The target is the fumarate reductase flavoprotein subunit from Enterobacterales.

Target sequence: MKKNSIKLLACLLLIAGTAVAEDAGQFKAGTYSATGQGIGGDVTVTLDIDDKGVVQKATIDAPNETPEVGGDAAKELAKTMTEKKTINVDGVSGATMTSGAVHEASQAAYAQAKAK

Starting binder sequence: SRARARRRIRRYKREARRLRRLARENGLEQLAFYDKDFEIADRQAEKHPERLEKQYLRLLQHFEREVMAALAKKANQ

Co-folded model of the target and the binder:
């Protein structure tokens, strides 16, 4: 029995007609990108998002972030977002501007999946 | 040049110390996590002044905006 599938959508169904009430929170599966400003320059986050809003892969391109000041932090953030399947990850201590750029770009990219 | 970059970095470091002191004197404890950012930036700019001069300045300007915003928010409470 796949109760997980049913409870995922509304789980209010005991009557055939009730399942139609859940319209909110739809995502369009796809690949979305957005850019933020790091300490060295542009930080671009690309997210592969499925139709349930799960982050299947996160990639960060930050060519102007020097490794010691922010570049390594950006790589760590991409790895963590991919492993945890979410953009909701902590910033890297000592790399506040780069982490902030990643956060802003991640939110902007993720929002595109919700915008029809 | 390297010499010009080092002179600018020394000036930026003095300003960073001033702003960090201002934040502490005004009870802006939430901004202390920038101490780690400045520790790394200080070290890297000493090693690579020409490469890191602009990035140090960007950190300083960003921190200044954070301090001023926090002071304004506190003044409105």
């Amino acid at each position: 029995m796949k109760k997980n599938s049913i409870k995922l959508l509304a789980c209010l169904l005991l009557i055939a007609g009730t399942a139609v009430a859940e319209d909110a929170g739809q995502f369009k599966a796809g690949t979305y990108s957005a850019t933020g400003q790091g300490i060295g320059g542009d930080v671009t986050v690309t997210l592969d998002i499925d139709d349930k809003g799960v982050v299947q892969k996160a990639t960060i391109d930050a060519p102007n972030e020097t490794p010691e000041v922010g570049g390594d932090a950006a790589k760590e953030l991409a790895k963590t977002m991919t492993e945890k399947k979410t953009i909701n990850v902590d910033g890297v201590s000592g790399a506040t501007m780069t982490s902030g750029a990643v956060h802003e770009a991640s939110q902007a990219a993720y929002a595109q999946a919700k915008a029809k | 040049s390297r010499a010009r970059a080092r002179r600018r970095i020394r000036r930026y470091k003095r300003e960073a110390r001033r702003l960090r002191r201002l934040a502490r004197e005004n009870g802006l404890e939430q901004l202390a996590f920038y101490d780690k950012d400045f520790e790394i930036a200080d070290r890297q700019a000493e090693k690579h002044p020409e490469r890191l001069e602009k990035q140090y300045l960007r950190l300083l300007q960003h921190f200044e905006r954070e301090v001023m915003a926090a002071l304004a928010k506190k003044a409105n409470q």

All structures and binding effects are computed predictions, not experimental measurements.

The first design changes binder aspartate 37 to methionine and glutamine 44 to arginine, both in helix 2. In the starting binder, the initial baseline, Asp37 touches target Gly94 and hydrogen-bonds to the backbone and side chain of Thr96, while Gln44 lies against target Glu68 and Val69. For this variant, predicted affinity declines sharply. No reliable bound structure emerges. Methionine cannot reproduce aspartate's hydrogen bonds, a plausible cause, although the two substitutions are not separated.

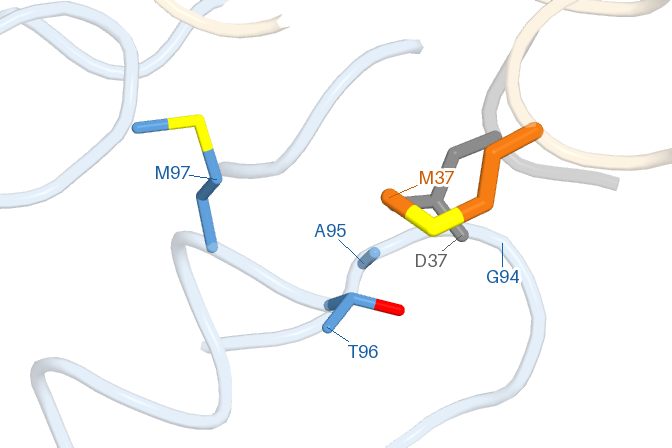
Aspartate 37 to methionine, overlaid on the baseline pose near target Gly94 and Thr96, with the old side chain gray, the new one orange and target residues blue. Only one of the repeated predictions is pictured each time, with dashes for its possible hydrogen bonds; only those that persist from model to model count as bonds in the text.

Glutamine 55 to threonine alters a helix 3 residue that touches target Ile39 and Gly40 and hydrogen-bonds to Thr66. The predicted effect on binding is strongly unfavorable. Thr55 keeps only the Ile39 contact, and binder Gln44 loses target Val69. Threonine is probably too short to span the same loop surface.

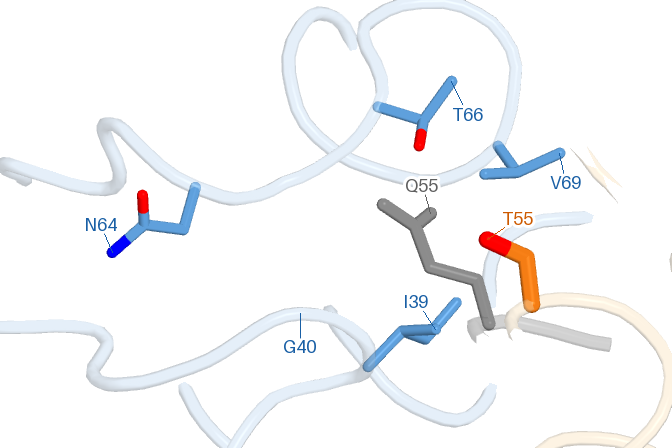
Glutamine 55 to threonine, near target Ile39, Gly40 and Thr66.

Aspartate 37 to glutamine replaces the binder carboxylate that hydrogen-bonds to target Thr96 with an amide. In this variant, modelled recognition of the target is much poorer. The binder cannot be placed with confidence, suggesting that polarity alone is insufficient and that aspartate's length or charge matters.

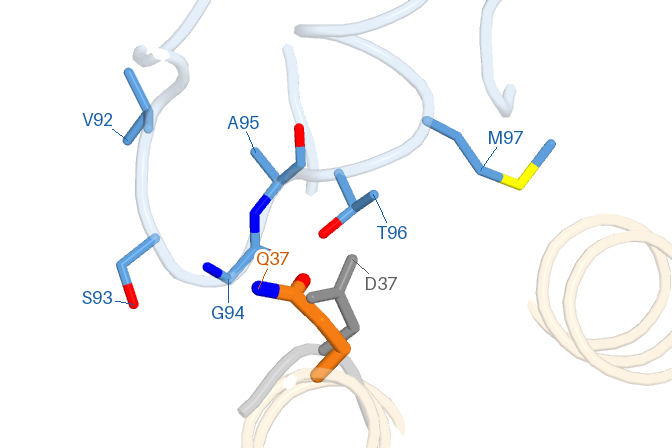
Aspartate 37 to glutamine, overlaid on the baseline pose near target Gly94 and Thr96.

Arginine 58 to histidine, in helix 3, replaces a side chain that rests on target Ile39 and hydrogen-bonds to the Gly40 backbone. Predicted affinity declines. His58 bonds to the Ile39 backbone instead, while binder Gln44 and Gln55 lose target Val69 and Gly40, respectively. The shorter, stiffer side chain may cover Ile39 less well.

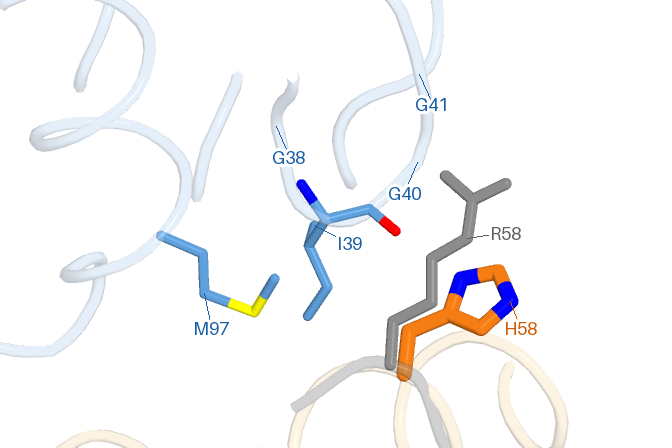
Arginine 58 to histidine, near target Ile39 and Gly40.

Leucine 59 to isoleucine moves the branch point of a helix 3 side chain that touches target Met97. The computed effect on binding is strongly unfavorable. No dependable pose is available to explain it, though branching next to the backbone may disturb the helix or its packing.

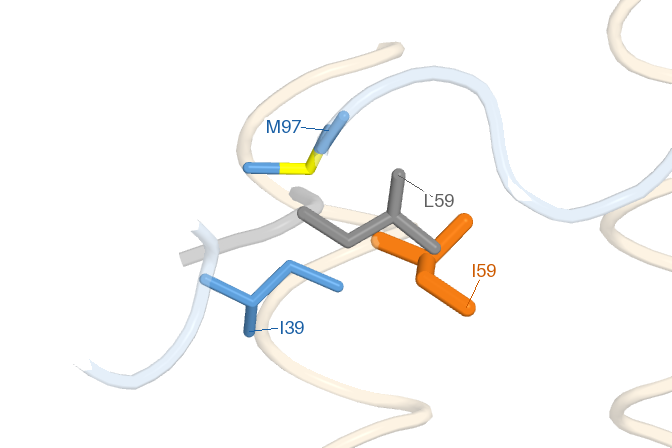
Leucine 59 to isoleucine, near target Ile39 and Met97.

Glutamine 55 to arginine puts a longer, charged side chain where the binder meets target Ile39, Gly40 and Thr66. Predicted recognition is much poorer. Arg55 keeps the Ile39 contact and a hydrogen bond to Thr66 but loses Gly40, and binder Gln44 leaves target Glu68 and Val69. A bond to Thr66 thus seems insufficient, perhaps because arginine's bulk displaces neighboring contacts.

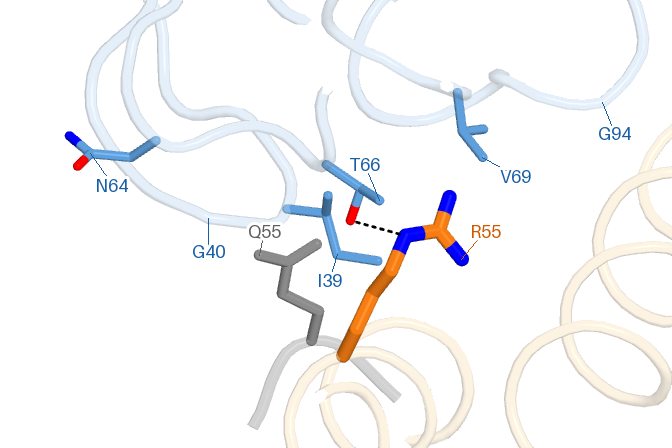
Glutamine 55 to arginine, near target Ile39, Gly40 and Thr66.

Alanine 41 to tyrosine enlarges a helix 2 residue that has no steady target contact. For this variant, predicted affinity improves, and it replaces the starting binder as the baseline. Tyr41 touches target Ile39, Thr66 and Val69 and hydrogen-bonds to Thr66. The ring probably fills unused space, outweighing the contacts that binder Gln44 and Gln55 lose with target Val69 and Gly40.

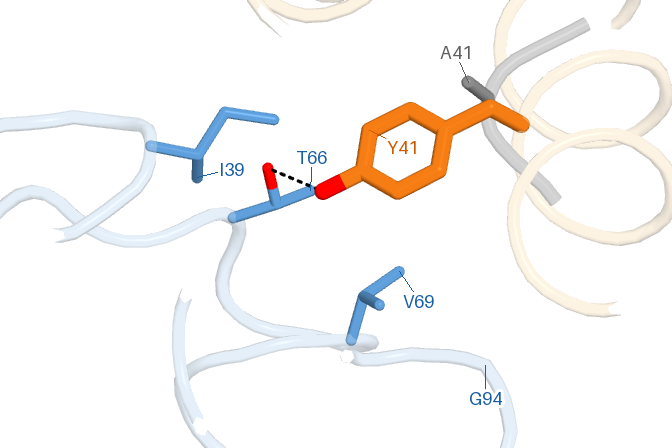
Alanine 41 to tyrosine, near target Ile39, Thr66 and Val69.

The next design combines glutamine 55 to threonine with arginine 58 to lysine. In the baseline, both binder residues touch target Ile39, and Arg58 also hydrogen-bonds to its backbone. The predicted effect is favorable, and both substitutions are carried forward. Thr55 and Lys58 still touch Ile39, but the backbone bond and binder Tyr41's contact with Ile39 disappear, so the contacts do not explain the gain. Neither substitution can be credited alone. Thr55, costly earlier, may be acceptable because Tyr41 now engages target Thr66, or because Lys58 accompanies it.

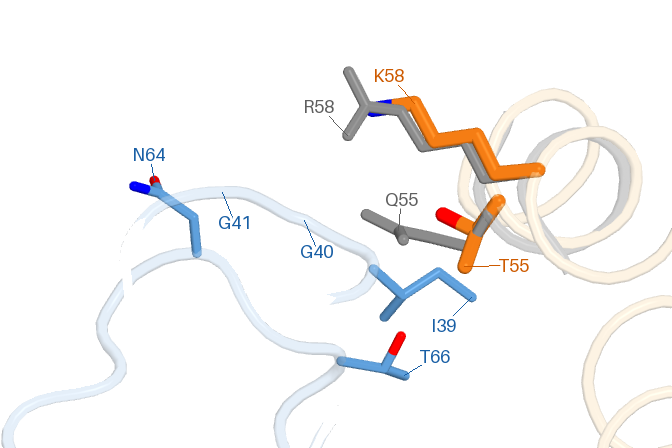
Glutamine 55 to threonine and arginine 58 to lysine, near target Ile39, Gly40 and Thr66.

Glutamine 44 to leucine makes a binder side chain resting on target Glu68 nonpolar. Modelled recognition is better, and Leu44 joins the baseline. It touches the same residue, so leucine may simply suit the methylene groups of Glu68 better, or stabilize helix 2.

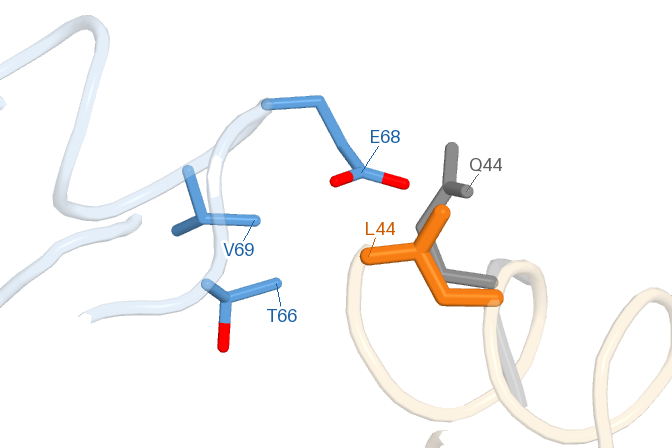
Glutamine 44 to leucine, near target Glu68 and Val69.

Leucine 52 to tyrosine changes a helix 3 residue that only grazes target Thr66. Predicted affinity declines. Tyr52 hydrogen-bonds to target Glu68, but that glutamate loses its contact with binder Leu44 and its salt bridge with binder Arg51. The new bond is apparently worth less than the interactions it displaces.

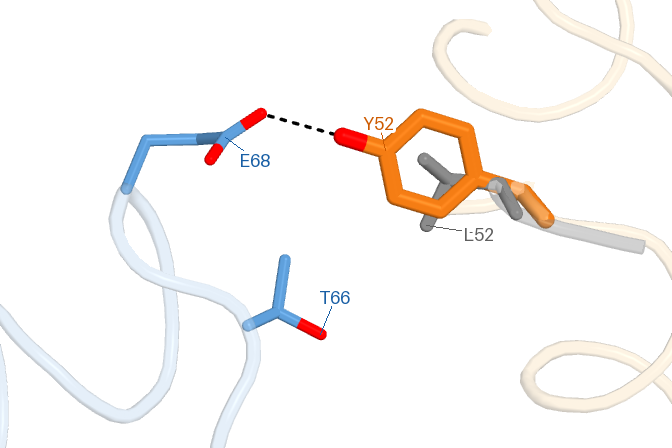
Leucine 52 to tyrosine, near target Thr66 and Glu68.

Phenylalanine 33 to serine removes a helix 2 ring that lies against target Thr96. The predicted effect is about neutral, and the baseline keeps Phe33. Ser33 makes only marginal contact with Thr96, suggesting that the ring contributes little.

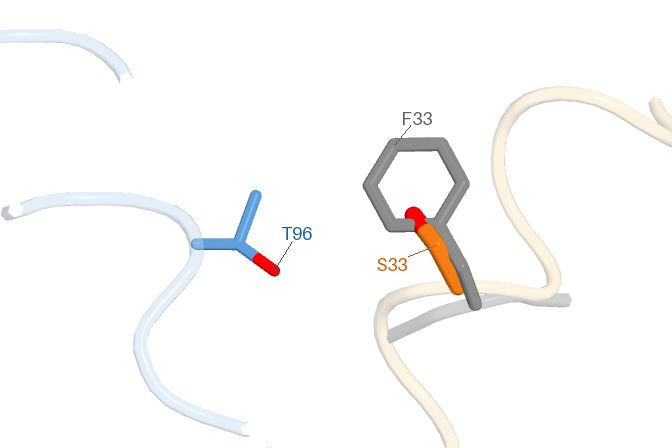
Phenylalanine 33 to serine, near target Thr96.

Aspartate 35 to leucine removes a charge from a helix 2 position with no steady target contact. Modelled recognition is essentially intact, and the baseline is unchanged. Leu35 makes no lasting contact either, which probably explains the tolerance.

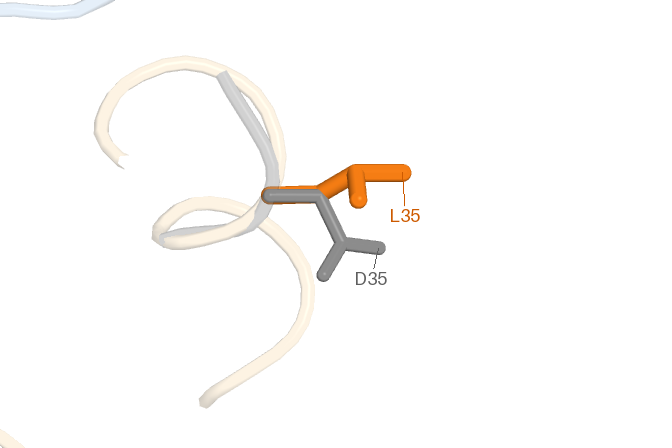
Aspartate 35 to leucine, with no target residue close enough to draw.

Tyrosine 34 to asparagine and tyrosine 41 to threonine together replace two rings in helix 2. Tyr34 touches target Thr96, while Tyr41 touches target Val69 and hydrogen-bonds to Thr66. Predicted affinity falls steeply. No reliable complex results. The smaller side chains probably cannot fill the same space, although their shares of the loss are unknown.

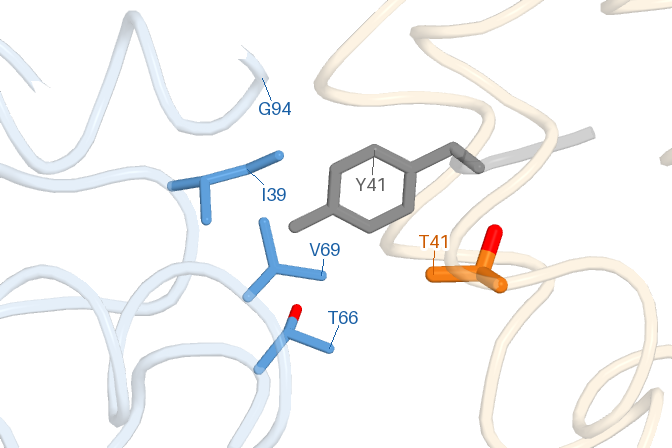
Tyrosine 41 to threonine, overlaid on the baseline pose near target Ile39, Thr66 and Val69.

Leucine 59 to proline alters a binder residue that now only brushes target Ile39 and Met97. The computed effect on binding is strongly unfavorable. Pro59 contacts both, and binder Tyr34 gains Met97, but binder Phe33 loses target Thr96, and Tyr41 loses its packing and hydrogen bond with target Thr66. Proline lacks a backbone amide hydrogen and probably distorts helix 3, shifting the wider interface.

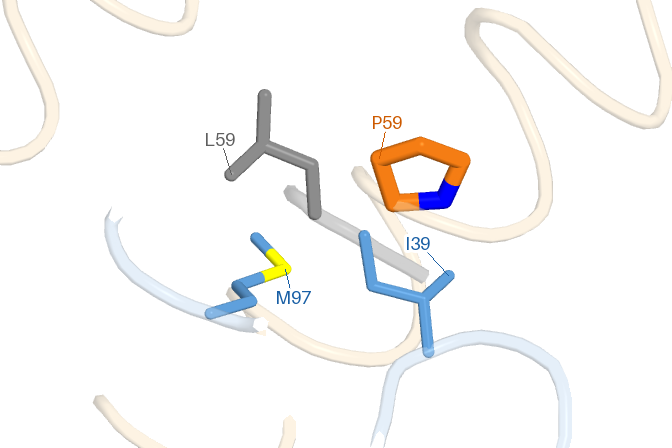
Leucine 59 to proline, near target Ile39 and Met97.

Another design pairs aspartate 37 to asparagine with lysine 58 to phenylalanine. Binder Asp37 hydrogen-bonds to target Thr96, and Lys58 rests on target Ile39. Predicted recognition is much poorer, and the binder's placement is uncertain. Asparagine has nearly aspartate's shape without its charge, so the result fits a need for the carboxylate, but Phe58 could also be responsible.

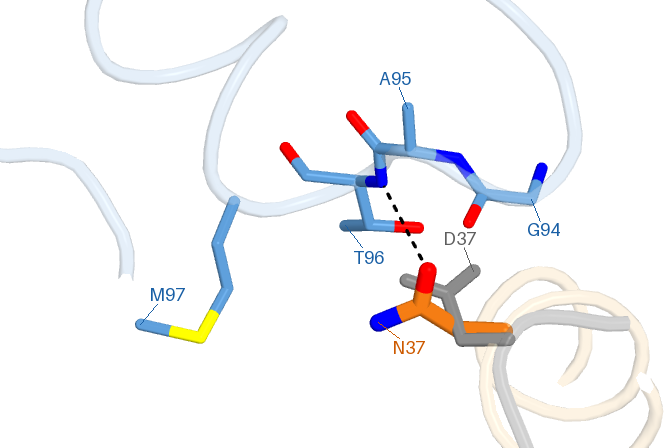
Aspartate 37 to asparagine, near target Gly94 and Thr96.

Lysine 58 to valine and leucine 59 to tyrosine change neighbors in helix 3, the first touching target Ile39 and the second lightly meeting Ile39 and Met97. Predicted affinity declines sharply. Val58 retains Ile39, Tyr59 lies against both target residues, and binder Asp37 gains a hydrogen bond to the target Gly94 backbone. These contacts do not explain the loss; strain within the binder from either substitution is one possibility.

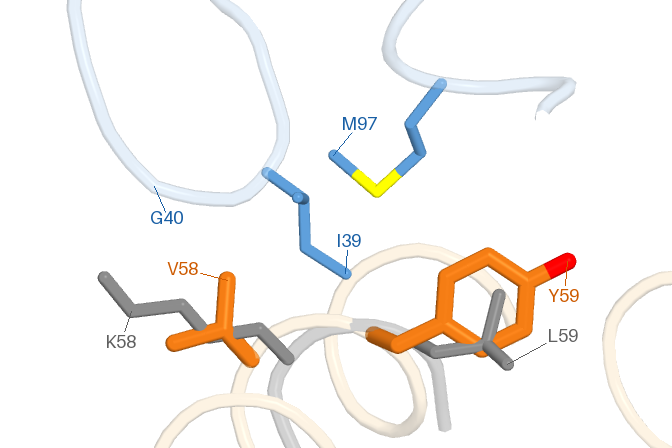
Lysine 58 to valine and leucine 59 to tyrosine, near target Ile39, Gly40 and Met97.

The best design of the series carries alanine 41 to tyrosine, glutamine 44 to leucine, glutamine 55 to threonine and arginine 58 to lysine. It is predicted to bind far better than the start, and its interface is modelled with confidence.

Final binder sequence: SRARARRRIRRYKREARRLRRLARENGLEQLAFYDKDFEIYDRLAEKHPERLEKTYLKLLQHFEREVMAALAKKANQ

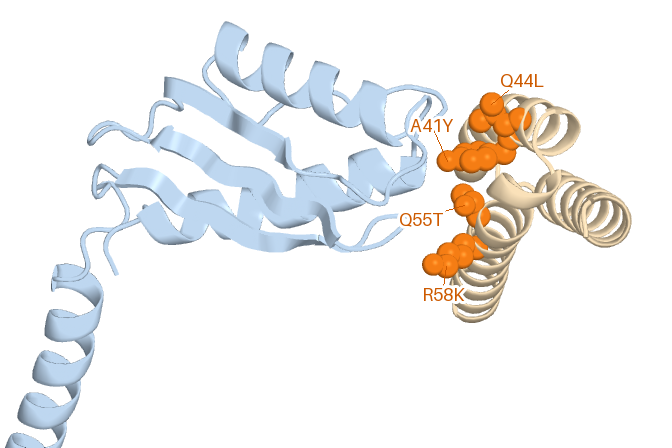
The whole final complex, with the target pale blue, the binder pale orange and the side chains that differ from the start as orange spheres.

Against this largely loop-built site, the predictions favor a binder whose helix 2 presents a short carboxylate at position 37 to hydrogen-bond with target Thr96, a tyrosine at 41 to engage target Thr66 and Val69, and a leucine at 44 against target Glu68. Binder Tyr34 is prudent to keep, although it is never changed alone. On helix 3, they favor preserving the Arg51 salt bridge to target Glu68 and, with Tyr41 present, the pair Thr55 and Lys58 against target Ile39. Leucine is preferred at binder positions 52 and 59 despite its light contacts, while positions 33 and 35 tolerate the substitutions tried.

The predictions disfavor replacing binder Asp37, shrinking both interface tyrosines together, and placing tyrosine at 52, arginine at 55, histidine at 58, or isoleucine or proline at 59. An added contact is not enough by itself to raise predicted affinity, and each substitution has to be judged alongside its neighbors.